# Mutating a minibinder against a bacterial protein

The target is the bacterial Large polyvalent protein associated domain-containing protein.

Target sequence: MKFVIQGLKYDTDKMKKIANVKKWYETNSPLVKAIYGNREVGTTYDCELWRSEKGNWLLTHTEDYNKKVGHAITEEEAKSLLMRYAPDIYETEFEEIPEA

Starting binder: QLSEKELYALLESSSLSELLEFKSMLDNRIKNSFKFAFGEASDKDDEPKEEPPSAFTKEELYIYRLLKKIIREKLKEQFKKKKKKKKNQ

Predicted starting complex, target first:
């Protein structure tokens, strides 16, 4: 998969897949807004989390008709997703999570 | 809030692309509901008292049914145009 986001090229063939996570995305189409008004409407996707050698993070999912979507995310958001969905991977990639 | 007449007119006037995007989002919500209901397939401790998740309210179900109908009608018209064009060749 190849994306150009905010002037950076993201190529998953050159990136490391870190984890499978989930992310809710709002649907912002004019049709949806005409029907639902100010209500936040959307759905949760199964996503793949990727990291480049330079430390940039990419979150990808597939929509219907094999439409591939990519989002550049911050390291803070990547950490939050890993802590929630793949804490073992978080500990491998960053630091041990303290015992409660 | 849209009346039934206003909703129908809005969907009918929308492009096929917009309708498919909206349906795609709703289909994913249904898929997520099935993943929740399939917790028994991955569970060691079965809890048969769990209520199956509902993907939609009554209003959302009406919208979804109407959306499917209009998409089907628009696709049918596209197919008719392609079939007529191919026959005239």
């Amino acid at each position: 998969m190849k994306f150009v986001i905010q002037g950076l090229k993201y190529d998953t063939d050159k990136m490391k897949k870190i984890a499978n996570v989930k992310k809710w995305y709002e649907t912002n189409s004019p049709l949806v807004k005409a029907i639902y008004g100010n209500r936040e409407v959307g759905t949760t996707y199964d996503c793949e989390l990727w990291r480049s050698e330079k430390g940039n993070w990419l979150l990808t999912h597939t929509e219907d008709y094999n439409k591939k979507v990519g989002h550049a995310i911050t390291e803070e958001e990547a950490k939050s997703l890993l802590m929630r969905y793949a804490p073992d991977i978080y500990e491998t990639e960053f630091e041990e999570i303290p015992e409660a | 809030q849209l009346s039934e007449k206003e909703l129908y007119a809005l969907l009918e006037s929308s492009s096929l692309s917009e309708l498919l995007e909206f349906k795609s989002m709703l289909d994913n919500r249904i898929k997520n509901s099935f993943k929740f209901a399939f917790g028994e397939a991955s569970d060691k401790d079965d809890e048969p008292k769990e209520e199956p998740p509902s993907a939609f309210t009554k209003e959302e179900l009406y919208i979804y049914r109407l959306l499917k109908k209009i998409i089907r009608e628009k696709l049918k018209e596209q197919f008719k145009k392609k079939k007529k064009k191919k026959k005239n060749q």

Every structure and binding outcome here is a prediction, and nothing has been measured.

## 1. What do E21Y, F22V and M25L do?

This mutant underperforms the starting design by a wide margin in silico, with no reliable placement on the target. In the starting binder, F22 rests against the target's hydrophobic L31, V32, I35 and Y36, while M25 lies along target T27, V41, G42 and T43. Shorter, branched replacements may fill these surfaces poorly. The start remains the running best.

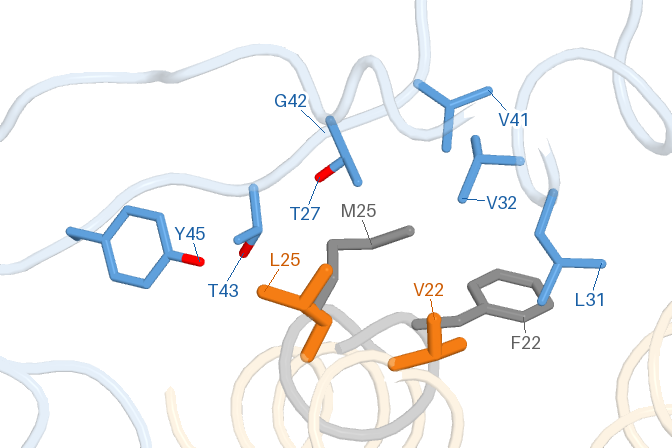
M25L and F22V overlaid on the earlier pose, old side chains gray and new orange, with target residues including L31, V32 and V41 in blue. Dashes in these pictures mark polar contacts in a single prediction; only those that persist from model to model count as bonds in the text.

## 2. How do K49E, E59Y and L75M fare?

They bring a predicted gain and become part of the running best. None of the old residues holds a steady target contact. On the binder's third helix, flexible M75 now meets the ring of target Y65, and Y59 grazes target I35, while loop residue E49 stays unengaged.

Elsewhere, binder K23 gains a salt bridge to target D64, and binder L2 loosens from target I35. Added packing may help, but no single mutation can take the credit.

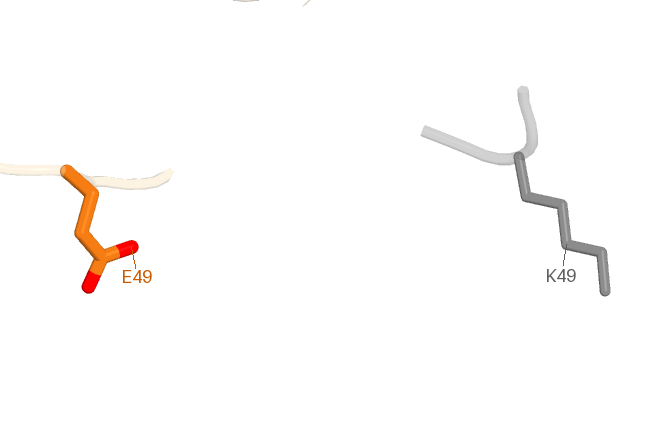
K49E, with the old binder overlaid on the new pose and no target residue close enough to draw.

## 3. What about R29K, K35F and D45N?

The predicted loss is large, and the binder finds no dependable position. Its R29 normally hydrogen-bonds to the backbone of target G42, which shorter lysine may struggle to reach. Binder K35 and D45 only brush the target beforehand.

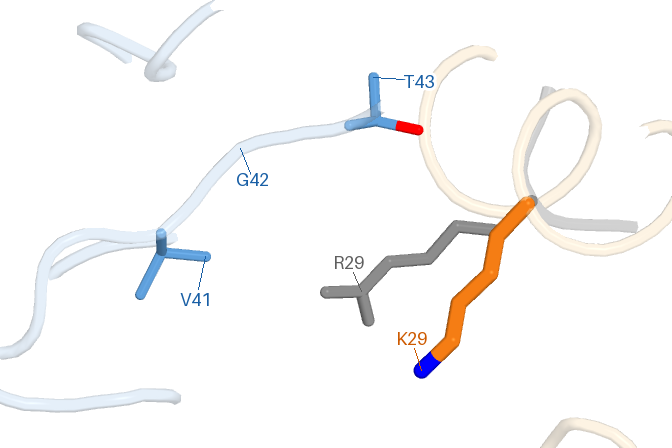
R29K beside target V41, G42 and T43.

## 4. What happens with S24I, N28M and R29Y?

The mutant underperforms badly in silico. All three original residues, on the binder's second helix, hydrogen-bond to the target's backbone, at D64, T44 and G42 respectively. More hydrophobic replacements probably disrupt this polar network.

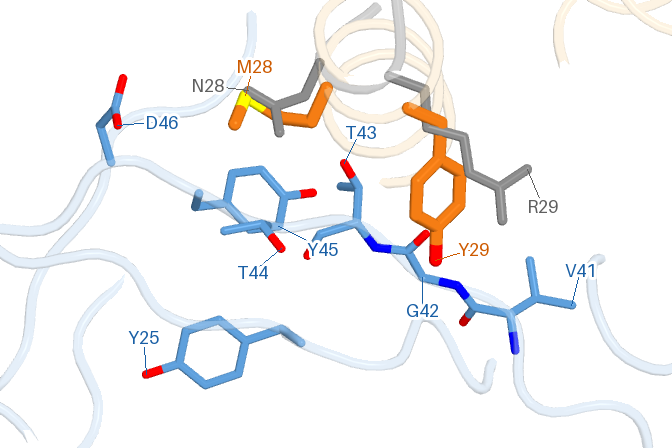
R29Y and N28M overlaid on the earlier pose, near target G42, T43, T44 and Y45.

## 5. How do L19N, F22R and I63L compare?

They produce a steep predicted loss. F22R replaces the ring on the target's hydrophobic patch with a charge that is costly to bury. That is a plausible cause, though binder L19 also skims target L31, and binder I63 sits against target I35.

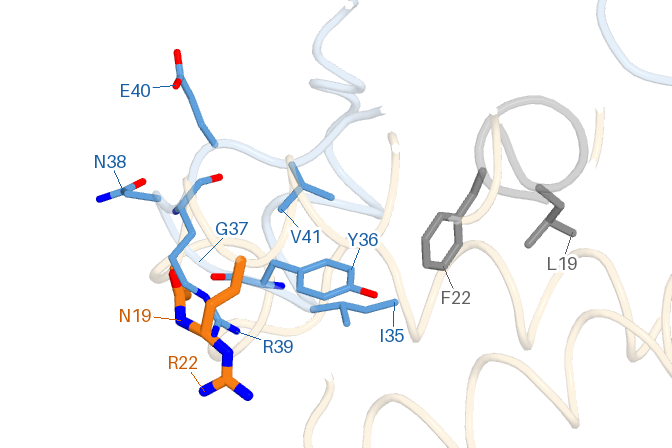
F22R and L19N overlaid on the earlier pose, with target I35 through V41.

## 6. What comes of pairing L11M with M25L?

In silico, the pair greatly underperforms the running best. Binder L11 contacts target L31, and binder M25 lines the stretch around target G42. Both swaps preserve hydrophobicity, suggesting that shape matters at one or both sites.

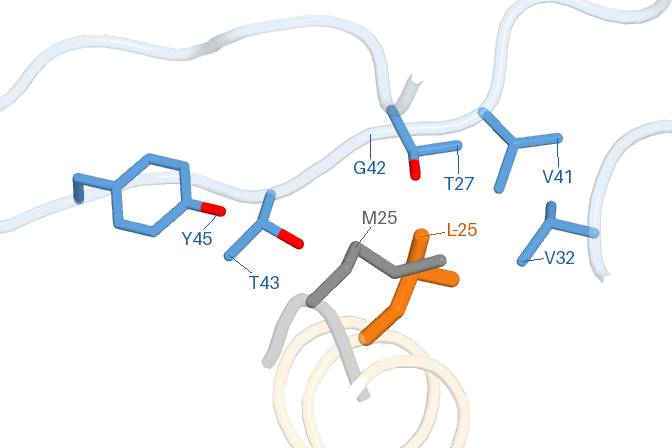
M25L among target T27, V41, G42 and T43.

## 7. Where do M25Q, L26S and D45S lead?

They lead to a large predicted loss. Glutamine has roughly methionine's reach, but its polar amide may suit the surface around target V41 less well. Binder L26 and D45 have only glancing contacts to give up.

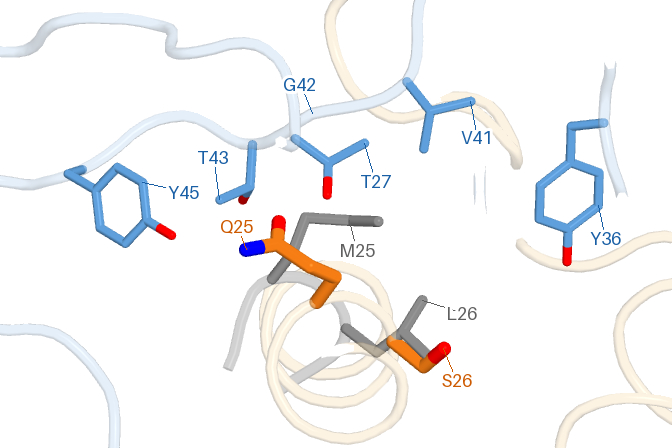
M25Q and L26S near target T27, Y36 and V41.

## 8. What is the effect of L20W and M25H?

This pair sharply underperforms in silico. Binder L20 leans on target Y65, where tryptophan may be too bulky. Histidine replaces the binder's pliable M25 with a polar ring that may fit poorly beside target G42.

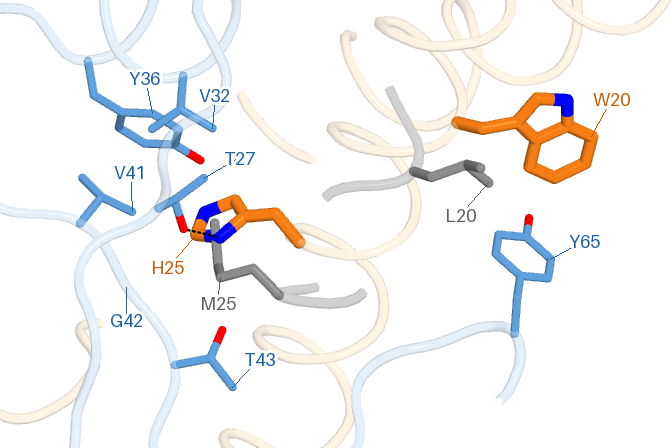
M25H and L20W with target V41, G42, T43 and Y65.

## 9. How does the binder respond to E18I and D45W?

It suffers a heavy predicted loss. Binder E18 only skims target S29, P30 and L31, and binder D45 hardly reaches target R84. Two negative charges give way to greasy side chains, but these faint contacts do not explain the result.

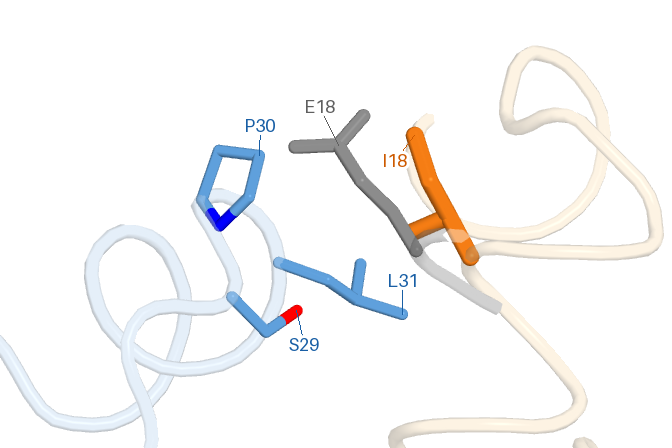
E18I beside target S29, P30 and L31.

## 10. What follows from L19D, E21S and I63V?

The mutant strongly underperforms in silico. Shortening binder E21 and I63 may weaken their packing against target T27 and I35, respectively. L19D also introduces a charge at a position bordering the target's hydrophobic L31.

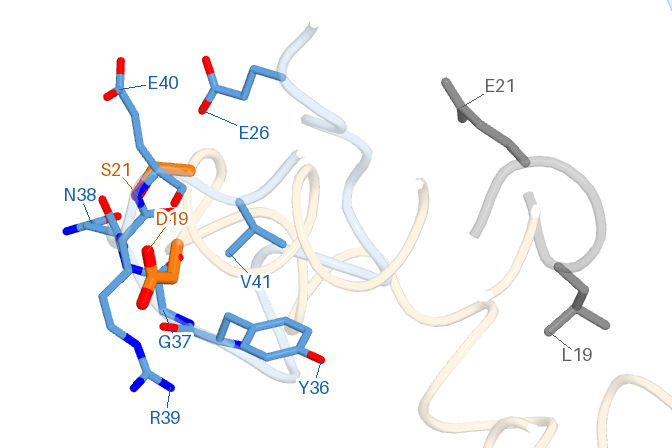
E21S and L19D overlaid on the earlier pose, with target E26 and Y36 through V41.

## 11. What do D27K and S42Y change?

The prediction is about level, so neither is kept. D27K turns a like-charge encounter with target D64 into a salt bridge, while S42Y drops a faint contact with target K22. Other shifts may cancel any benefit: binder K31 loses its bridge to target D46, and binder M75 leaves target Y65.

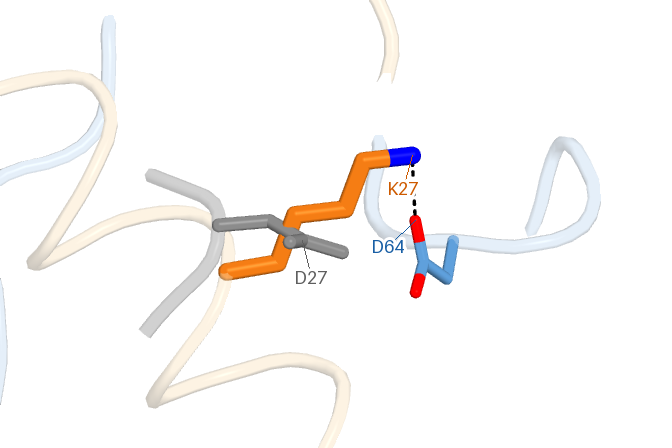
D27K next to target D64.

## 12. And E18D with S42G?

It is roughly a tie in silico, and the running best stands. Binder D18 keeps glutamate's charge and its light touch on target S29, P30 and L31. S42G gives up only a marginal loop contact with target K22.

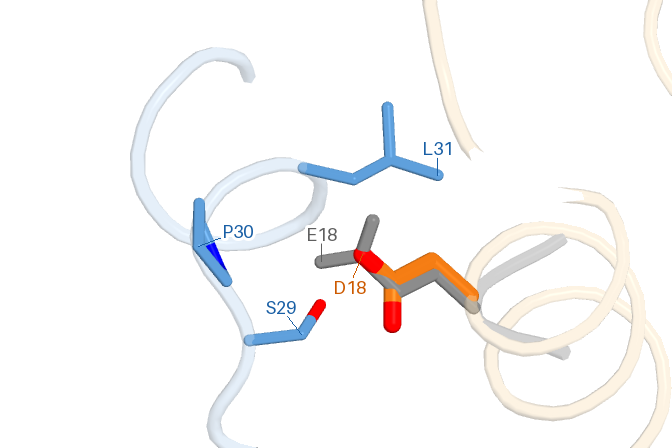
E18D alongside target S29, P30 and L31.

## 13. How do S24P and E60S play out?

A large predicted loss follows. Proline cannot donate binder S24's hydrogen bond to the backbone of target D64, and it tends to distort helices. Serine is probably too short to keep binder E60's hydrogen bond to target Y36.

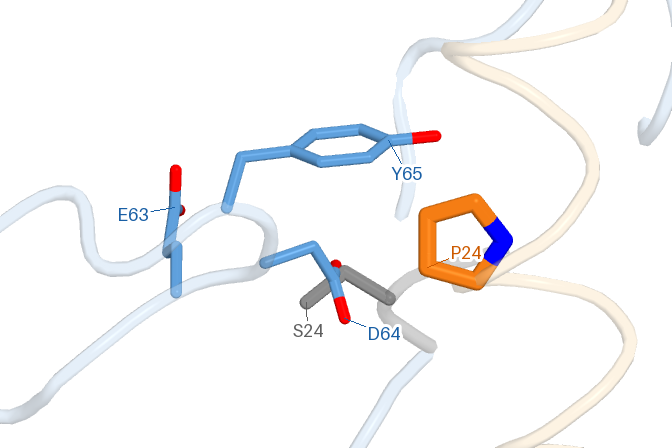
S24P near target E63, D64 and Y65.

## 14. What results from L2F, L10K and R29I?

The combination underperforms severely in silico. Binder L10 nestles against target L31, A34 and I35, an unlikely home for a charged lysine. Isoleucine's side chain also cannot reproduce binder R29's hydrogen bond to target G42.

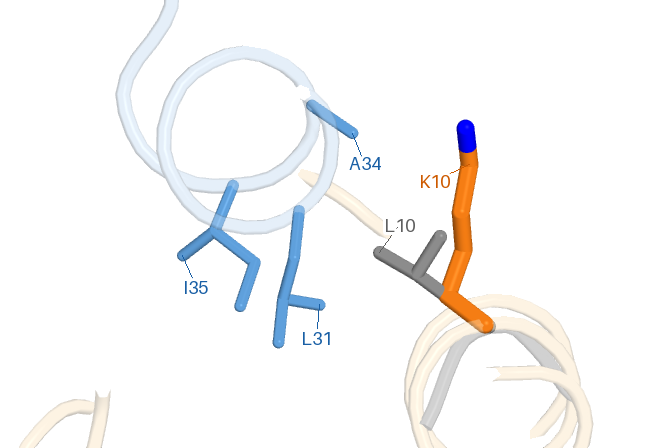
L10K overlaid on the earlier pose, with target L31, A34 and I35.

## 15. What happens with L20I and K35R?

This mutant outperforms the running best in silico and replaces it. Binder I20 keeps leucine's contact with target Y65 and adds target D64. Where K35 only grazes target D46, arginine's broad charged tip forms a salt bridge, despite the target's positive K22 nearby.

Binder S17 also gains a hydrogen bond to target K67, although some packing elsewhere on the second helix is lost. Either mutation, or both, could drive the gain.

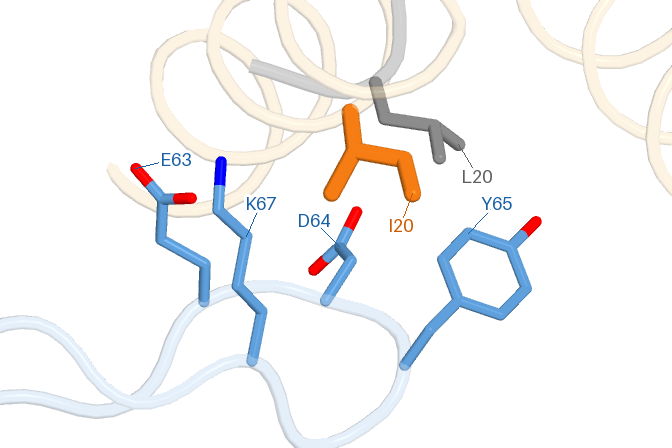
L20I with target E63, D64, Y65 and K67.

## 16. How do M25R and N32Q fare?

Against the new running best, the predicted loss is large. M25R brings charge to the packing site on target V41, G42 and T43. Binder N32 hydrogen-bonds to target T43 and the T44 backbone, and glutamine's extra carbon may misalign those bonds.

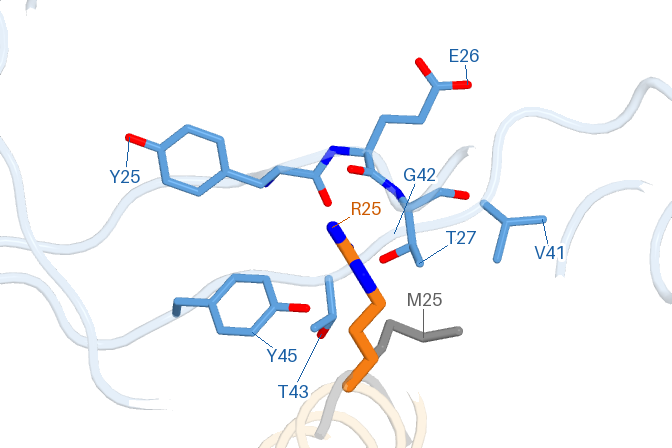
M25R overlaid on the earlier pose, near target T27, V41, G42 and T43.

## 17. What about L10I, F22L and R29K?

Together they greatly underperform in silico. Each keeps its broad chemical character, but the first two reshape the binder's cover over target L31 and I35, and the third alters its hydrogen-bond donor to target G42. Geometry appears to matter as well as chemistry.

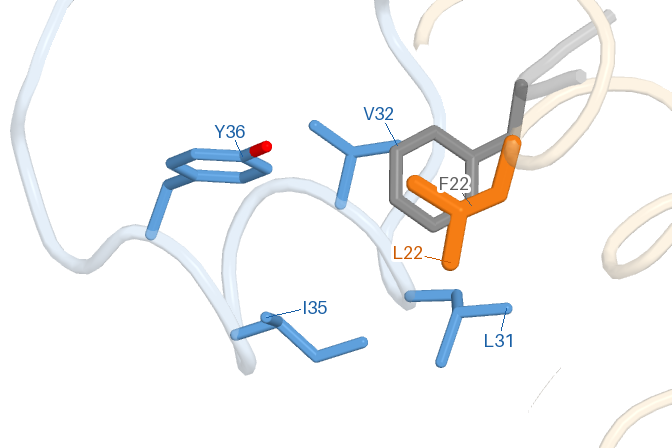
F22L against target L31, V32, I35 and Y36.

## 18. What do L19I, K23F and R29N do?

They bring a large predicted loss. K23F removes the charge that pairs with target D64, and R29N may leave the side chain too short to reach target G42. As with every large loss here, no trustworthy bound arrangement emerges, so the explanation is inferred from the earlier contacts.

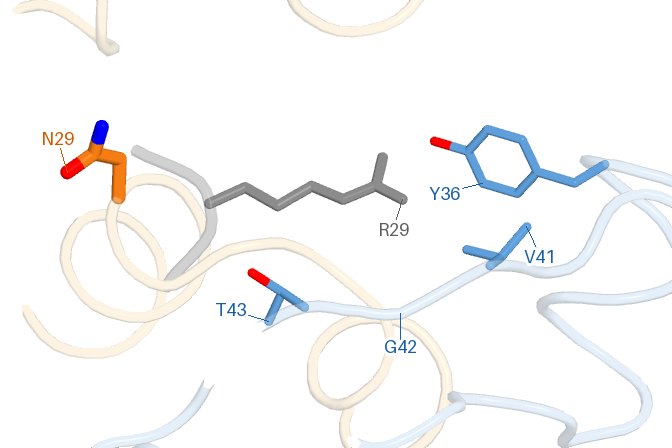
R29N overlaid on the earlier pose, with target Y36, V41, G42 and T43.

## The final design

The best design overall is mutant 15, which carries L20I, K35R, K49E, E59Y and L75M. It outperforms the start in silico and has a confidently predicted interface.

Final binder: QLSEKELYALLESSSLSELIEFKSMLDNRIKNSFRFAFGEASDKDDEPEEEPPSAFTKYELYIYRLLKKIIREKMKEQFKKKKKKKKNQ

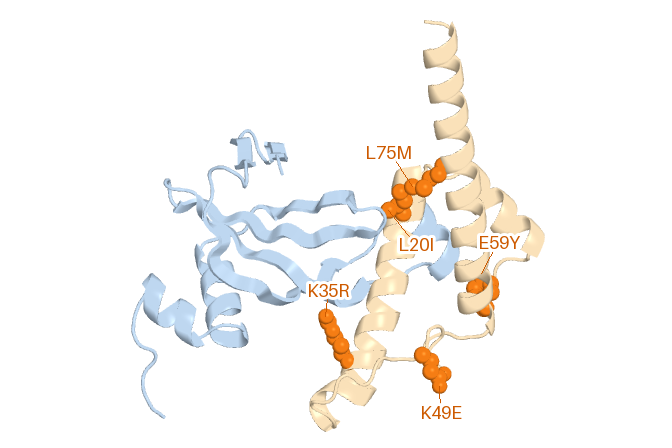
The final complex, with the target pale blue, the binder pale orange and side chains that differ from the start as orange spheres.

## What this target wants

The predictions favor closely fitted hydrophobic side chains. Binder L7, L10, L11, F22 and I63 cover the target loop around L31 and I35. Binder M25 lies along target V41 to T43, and binder I20, I71 and M75 gather around target Y65.

They also favor well-placed polar partners. Binder S24, R29 and N32 hydrogen-bond to the target's backbone, and binder E60 to target Y36. Positive residues answer the target's acids: binder K23 pairs with D64, and binder K31 and R35 with D46. An extra salt bridge does not guarantee a predicted gain.

The models argue against charges in the hydrophobic patch, proline in the second helix, and stripping that helix of hydrogen bonds. Every mutant that replaces F22, M25 or R29 shows a large predicted loss, even with a similar side chain. None of those mutations appears alone, but keeping all three residues is the best-supported choice.